Fitting a minibinder to a bacterial DUF3150 protein

An isoleucine on one of the target's helices offered a knob of hydrocarbon, and the starting binder gathered a methionine, a leucine and a phenylalanine around it. The target was a bacterial DUF3150 domain-containing protein, and the binder was a helical minibinder of 66 residues. All structures and binding effects described here came from prediction, not measurement.

Target sequence: GLDDRVSGMGHTLFREVARDANELFERSVAGKNQISQRALNPLKRLRDKLDGLSFLDHRVQPMVEAMDNLFVRLPKTGPVTDNLYHELMATILILSDPDKMRMHGEGQLD

Starting binder sequence: SRERRREELREMFLDAYRKVGEELSREGLRTIFDVLARFLGAVSSPEEADRAFDEMLAEARREAAQ

Modelled complex:
Amino acid sequence: GLDDRVSGMGHTLFREVARDANELFERSVAGKNQISQRALNPLKRLRDKLDGLSFLDHRVQPMVEAMDNLFVRLPKTGPVTDNLYHELMATILILSDPDKMRMHGEGQLD
Amino acid sequence: SRERRREELREMFLDAYRKVGEELSREGLRTIFDVLARFLGAVSSPEEADRAFDEMLAEARREAAQ
Repeated sequence: GLDDRVSGMGHTLFREVARDANELFERSVAGKNQISQRALNPLKRLRDKLDGLSFLDHRVQPMVEAMDNLFVRLPKTGPVTDNLYHELMATILILSDPDKMRMHGEGQLD
Repeated sequence: SRERRREELREMFLDAYRKVGEELSREGLRTIFDVLARFLGAVSSPEEADRAFDEMLAEARREAAQ
């Protein structure tokens, strides 16, 4: 039925976001102790992709809100270091795990 | 349930540690733990968070030492 079709689209979308997040992690995070401003644009595009899909799957809204709250605290220039770097790393790791991201959204509906 | 969310936190933290844990300080690992715990709603107090972090970090380090 329609719920199965929407669910299938949601799974594909979560996998696509996870793939993009994993590539961002490998390219811009792994083996470093800071994140450059250039890496933030891909992350913001991931947030926009996730937000743009909220009408198909509202389970993404808590994650989008968490990302927006973090973005407000990022420096306007220069690299992201220290605690903010670790917060960004954790955020990217959450995005890269589609099973956990889906389970979080389903748990919120309880 | 909170028990389910706590188990999810453990799984995510161990996975994070496998990917980056040996490169990070205890403080950096605690920051990652705090973000994950908040995302999942898995701990209800600072004292619970302290105990859970110590337990999960010790577990992660034992796993890595194998």

That isoleucine was target I94, and its binder partners were M12 on helix 1 and L36 and F39 on helix 2. Binder E11 formed a salt bridge with target K100, while the binder's connecting loop and early helix 2 covered target F25, H86, M89 and A90. Each mutant was made from the baseline, meaning the best design so far, and compared with it.

The M12Y/D15E/K19G/L24I mutant was assessed first, and its predicted binding was weaker than the baseline's. Binder M12 had rested against target I94 and K100, and binder L24 against target H86 and M89. The mutant could not be placed reliably on the target. Glutamate kept a negative charge where binder D15 had sat near target D97, and glycine may have loosened helix 1, but no single mutation could be blamed.

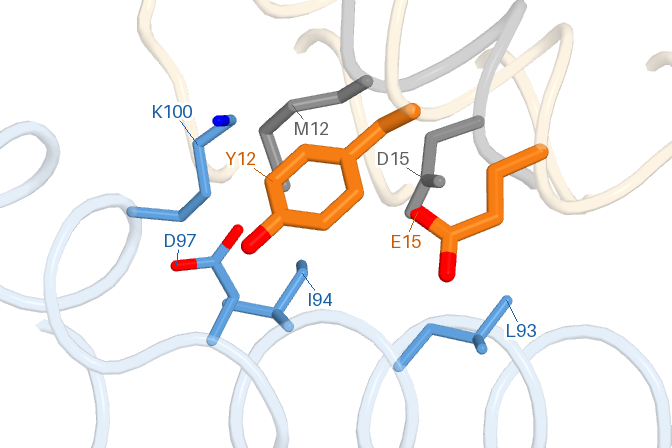
M12Y and D15E, with old side chains in gray, new ones in orange, and target L93, I94, D97 and K100 in blue. Here and below, any dashes link polar atoms that lie close in one sampled model; the discussion ignores those that don't recur across predictions.

Next to the baseline, F39L was predicted to bind worse. Binder F39 had nestled against target M63, I94 and H104, and the leucine version had no dependable binding position. Leucine is also hydrophobic, so the ring's size or flat shape probably mattered.

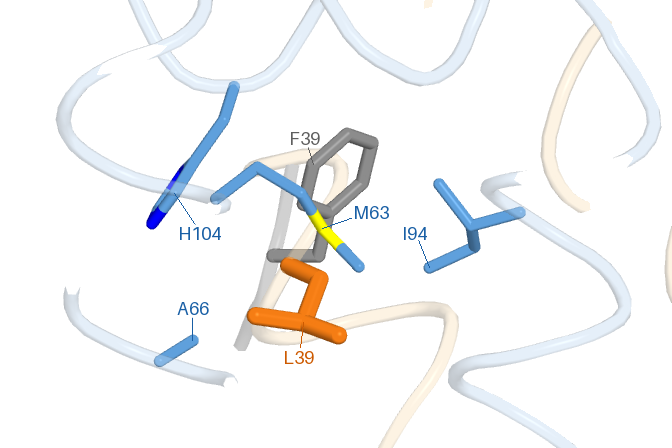
F39L beside target M63, A66, I94 and H104.

After L36Q, predicted binding improved greatly. Both side chains leaned on target I94 from helix 2, and binder F39 lost its backbone hydrogen bond to target H104, so the contacts did not explain the gain. Perhaps glutamine suited a partly exposed spot, touching the isoleucine with its carbon stem and offering its amide to water. This mutant became the baseline.

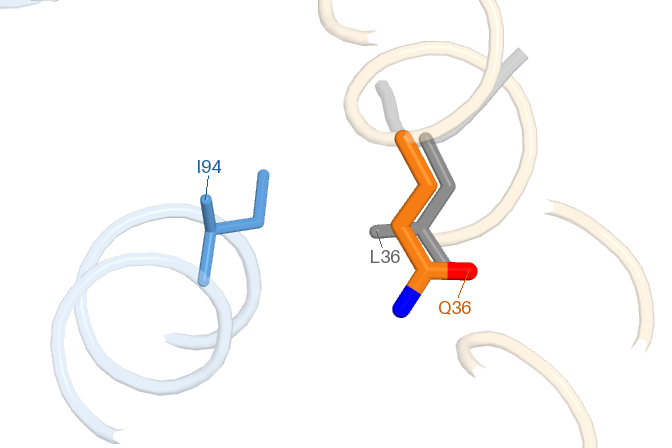
L36Q beside target I94.

Per the model, E8Y/M12Q/T31H/F39I severely impaired recognition of the target. No convincing complex emerged. The mutations replaced two binder partners of target I94, M12 and F39, along with binder T31, which had hydrogen-bonded to target N83. Any of these changes could have contributed.

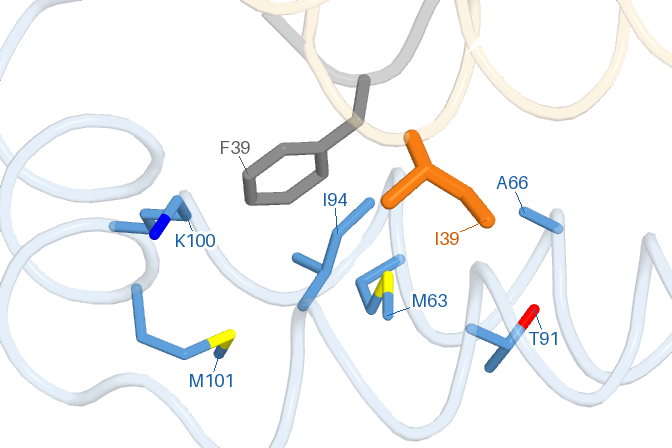
F39I with target M63, I94, K100 and M101.

For E8Y/K19L/Q36L/F39M, computed binding was far weaker than the baseline's, with no trustworthy placement. This set undid the favorable glutamine and put a flexible methionine where the binder's ring had met target M63, I94 and M101. Both were plausible costs, though neither was isolated here.

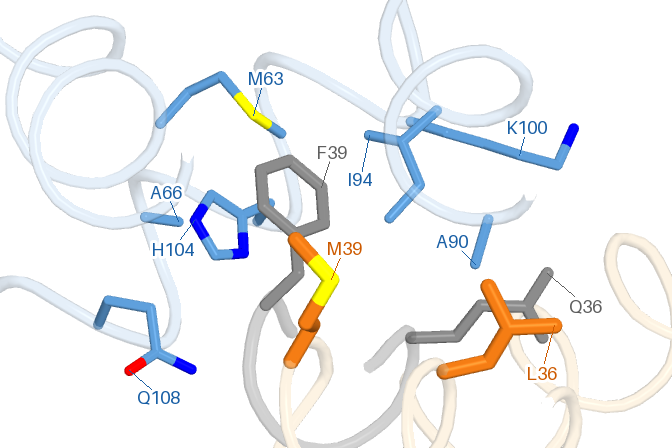
F39M and Q36L with target M63, A90, I94 and H104.

Compared with the baseline, G28H bound far worse in the prediction. Binder G28, early in helix 2, had only grazed target H86, whereas histidine pressed against it. Binder E8 gained a salt bridge to target K100 and binder F39 regained its bond to target H104, but binder Q36 came away from target I94. Accommodating the histidine in this setting may have disturbed the fit further along the helix.

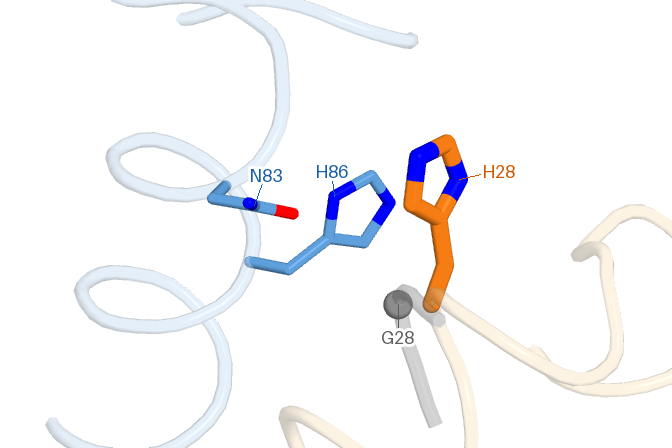
G28H beside target N83 and H86.

With E8N/L24F/I32T/V35I, modelled binding deteriorated sharply, and the bound arrangement was uncertain. Binder I32 and V35 had covered target A90 from helix 2. An alanine lets a neighboring helix approach closely, so polar threonine or bulkier isoleucine may have fitted poorly, although the other two mutations could also have mattered.

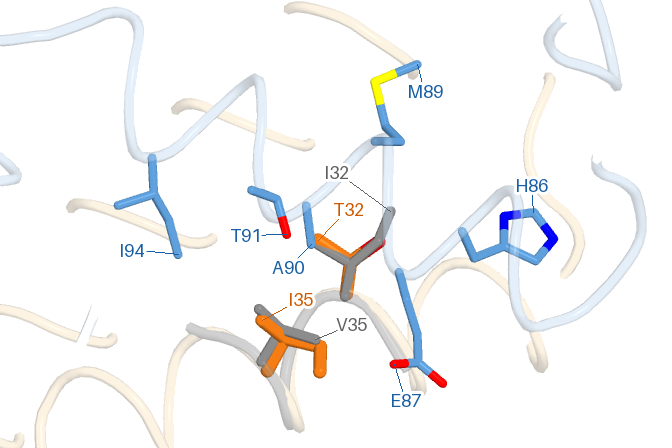
V35I and I32T with target H86, E87, A90 and I94.

According to the model, V35A strongly impaired recognition. Binder V35 had lain against target E87 and A90, and the alanine mutant found no reliable seat. Removing two methyl groups probably left a gap between the helices.

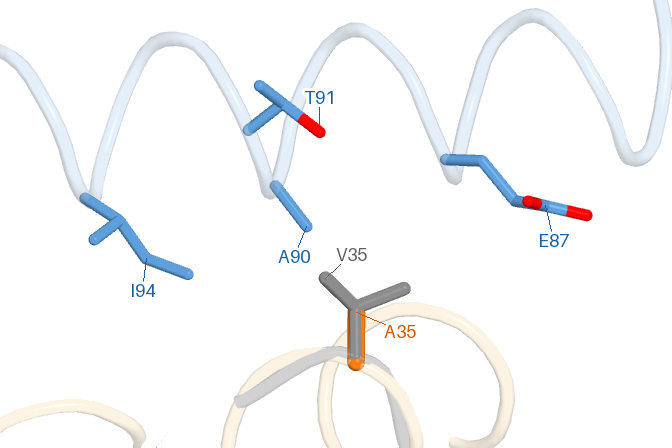
V35A laid onto the earlier design's pose, with target E87, A90, T91 and I94.

In the case of E8A, predicted binding was much weaker than the baseline's. Binder E8, on helix 1, had only brushed target K100, and the mutant gave no firm complex to inspect. So light a contact did not explain the loss, though longer-range attraction between glutamate and lysine might have played a part.

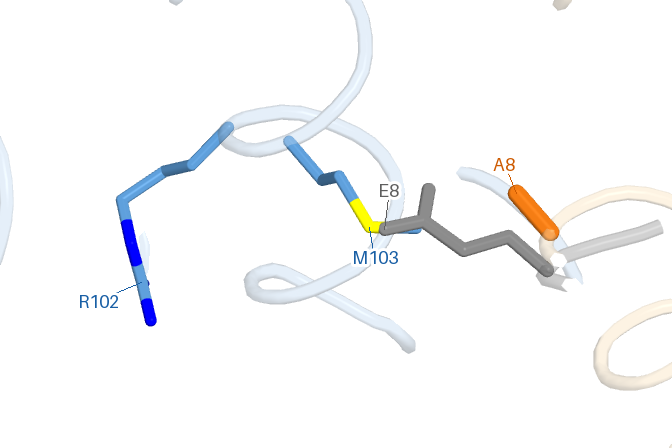
E8A near target R102 and M103.

Set against the baseline, R5Y was expected to bind worse. Binder R5, early in helix 1, had made no lasting contact. Tyrosine reached target M103 and hydrogen-bonded to the backbone of target G107, while binder E8 gained a salt bridge to target K100. These additions did not account for the decline, a reminder that extra contacts need not make a better design.

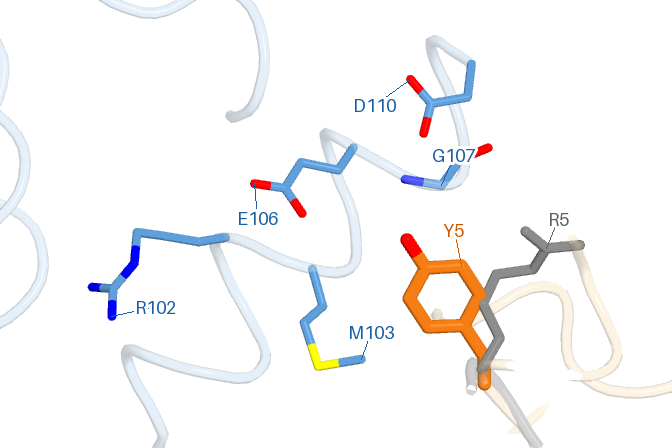
R5Y with target R102, M103, E106 and G107.

Following Q36I, computed binding declined. Isoleucine still met target I94, but binder T31 lost its contact with target E87. Glutamine had now outperformed both leucine and isoleucine, suggesting that this position needed something other than plain hydrocarbon despite its hydrophobic neighbor.

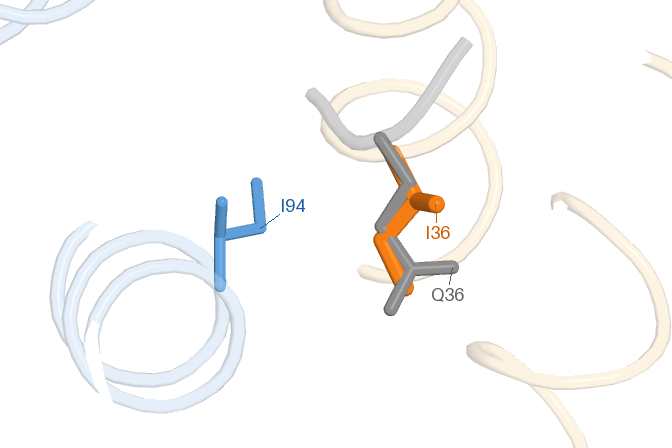
Q36I beside target I94.

The model indicated that E8Q/I32L/V35I/Q36P badly impaired recognition, leaving no credible bound structure. Both binder residues over target A90 changed shape, binder E8 lost its charge, and proline replaced the glutamine beside target I94. Proline cannot donate a backbone hydrogen bond and may have kinked helix 2, but its share of the loss was unknown.

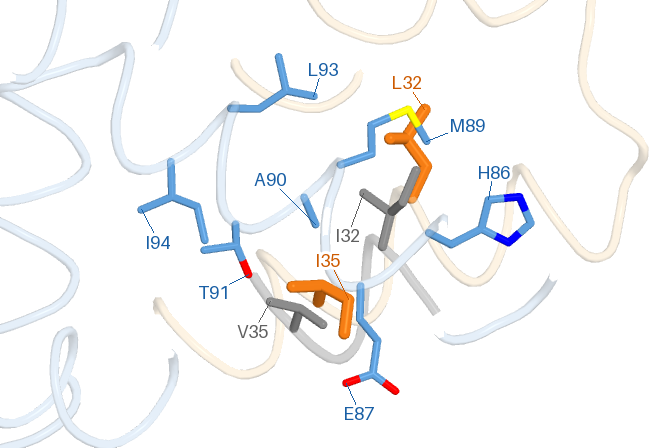
V35I and I32L with target H86, E87, A90 and I94.

For E11Q/G28P/Q36S/L40F, predicted binding was far weaker than the baseline's. Binder Q11 lost the salt bridge to target K100, binder S36 scarcely reached target I94, and neither the proline nor the new phenylalanine held a contact. The binder shifted, separating its L24 from target H86 and its F39 from target M101. Lost charge pairing, shorter reach and a proline in helix 2 were all possible causes.

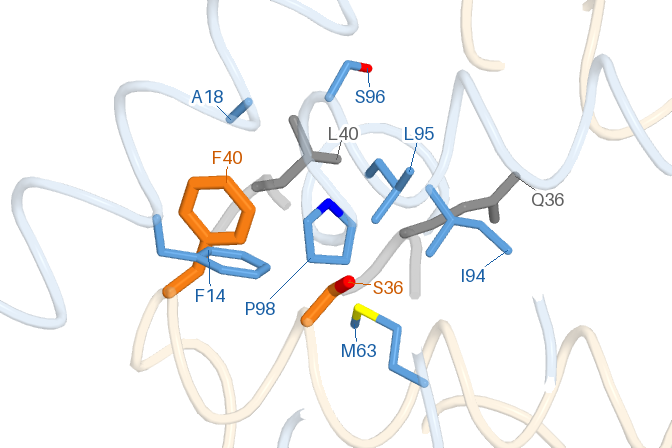
L40F and Q36S, with the old binder laid onto the new pose, near target M63, I94, L95 and P98.

Next to the baseline, V35Y was predicted to bind far worse, and it could not be positioned with confidence. Tyrosine was probably too large for the space that valine occupied against target E87 and A90. Together with the alanine result, this suggested a narrow size preference at binder position 35.

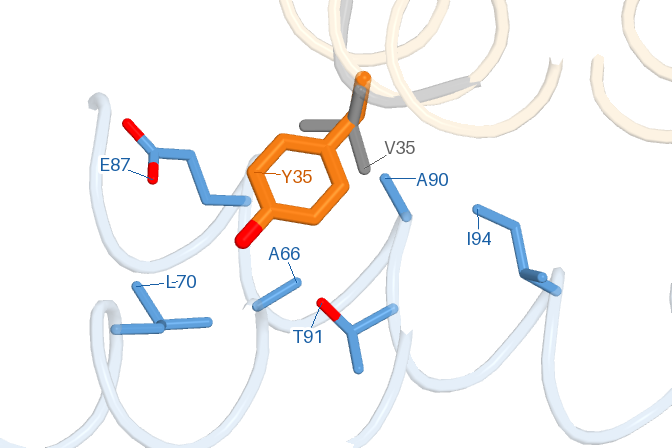
V35Y with target A66, L70, E87, A90 and T91.

After G28T, modelled binding deteriorated steeply. The binder's glycine had sat just within reach of target H86, and the threonine mutant had no settled placement. A side chain that branches close to the backbone may have crowded this spot or strained helix 2.

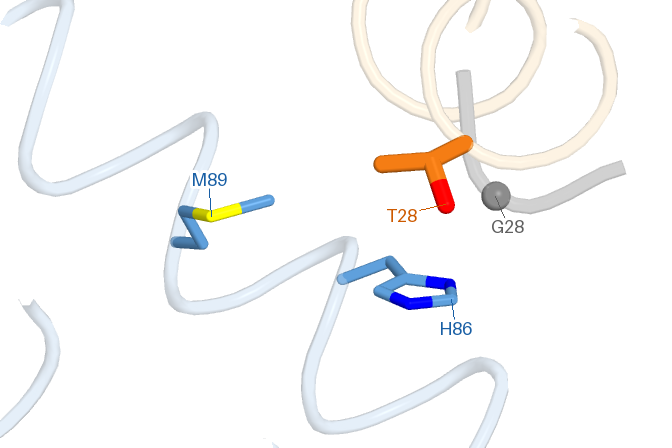
G28T beside target H86 and M89.

Per the model, R51E enhanced recognition of the target. Binder position 51 lay on helix 3, where neither arginine nor glutamate kept any hold on the target, so the contacts offered no explanation. Reversing the charge may have helped the binder's own fold or its overall electrostatics. The mutation joined L36Q in the baseline.

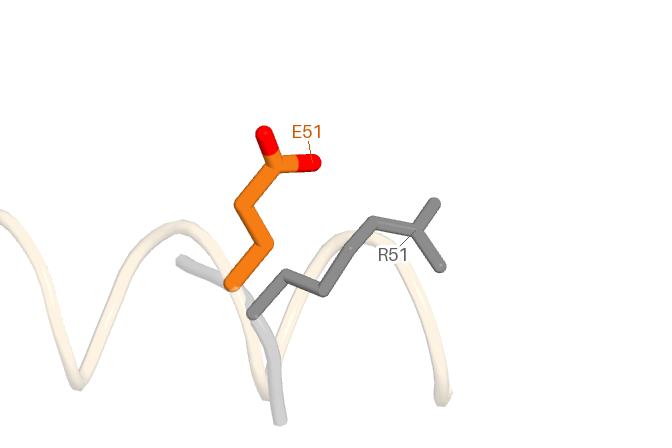
R51E, with no target residue close enough to be drawn.

When T31V was assessed, its computed binding was far weaker than the new baseline's. Binder T31 had hydrogen-bonded to target N83 while resting on target H86 and E87. Valine, similar in shape, touched all three but had no hydroxyl to make the bond. In this setting the target's asparagine was probably left short of a polar partner.

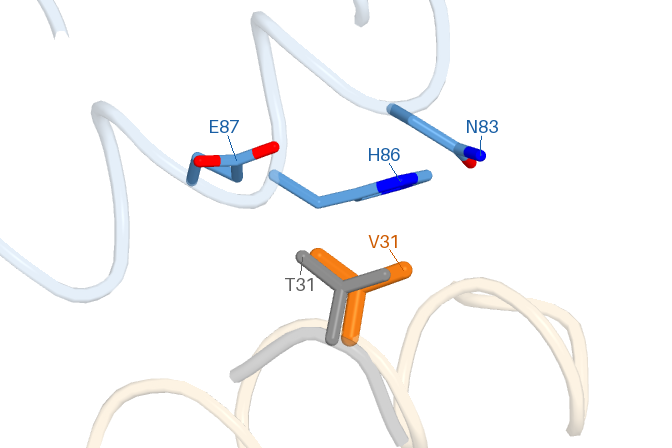
T31V with target N83, H86 and E87.

Compared with the baseline, K19R/L24I/G28H/T31V was predicted to bind better, and it became the baseline. Binder K19 on helix 1 had only skimmed target F25, L93 and S96. Arginine lay against target F25 and L93, hydrogen-bonded to target N22 and S96, and formed a salt bridge with target E26. In the loop, binder I24 kept target H86 and added M89. Binder H28 met target D82 and H86 and hydrogen-bonded to target N83, binder V31 touched target N83, H86 and E87, and binder I32 gained contact with target H86.

G28H and T31V had each fared far worse alone. Together they may have compensated for one another, with histidine supplying the bond to target N83 that valine gave up. The arginine could also have outweighed their costs, and no mutant separated these possibilities.

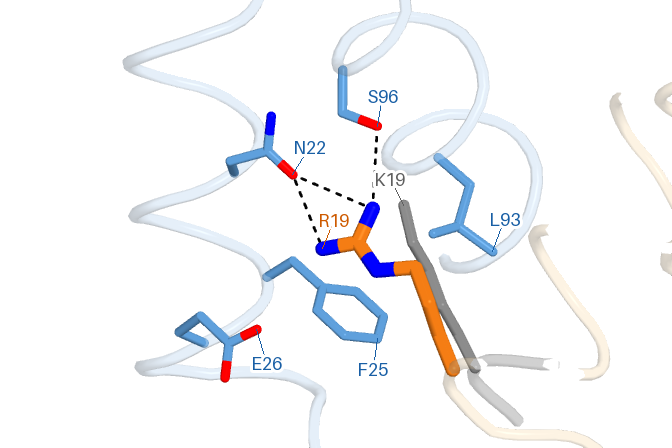
K19R with target N22, F25, E26, L93 and S96.

This last mutant was the best design overall. It carried K19R/L24I/G28H/T31V/L36Q/R51E, had a confidently modelled interface, and was predicted to bind far better than the starting binder.

Final binder sequence: SRERRREELREMFLDAYRRVGEEISREHLRVIFDVQARFLGAVSSPEEADEAFDEMLAEARREAAQ

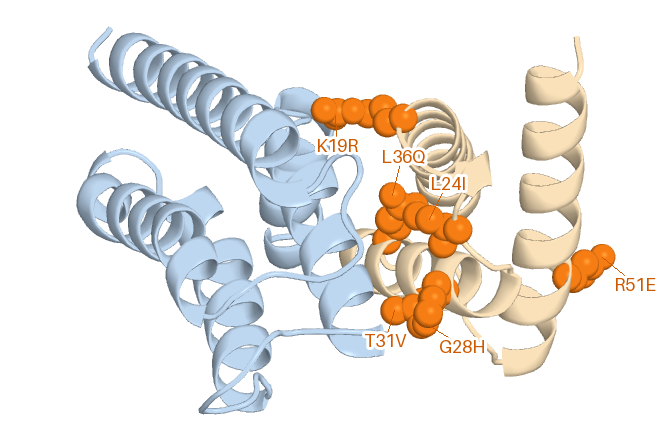
The whole final complex, with the target in pale blue, the binder in pale orange, and side chains that differ from the start as orange spheres.

The predictions favored a binder that surrounded target I94 with methionine at position 12, glutamine at 36 and a phenylalanine ring at 39, and covered target A90 with isoleucine at 32 and a snug valine at 35. Hydrophobic loop residues at binder positions 20 and 24 lay over target M89. Around this core, the preferred design had glutamates at 8 and 11 facing target K100, an arginine at 19 reaching target N22, E26 and S96, and a hydrogen-bonding partner for target N83. Away from the interface, glutamate was preferred to arginine at binder position 51.

On the binder, the predictions argued against trading the ring at 39 for leucine, making 35 much smaller or larger, putting leucine or isoleucine at 36, trimming 8 to alanine, or placing tyrosine at 5 or threonine at 28. Both sets that put proline in helix 2 also fared badly. Histidine at 28 and valine at 31 were favored only together, in the company of arginine at 19 and isoleucine at 24.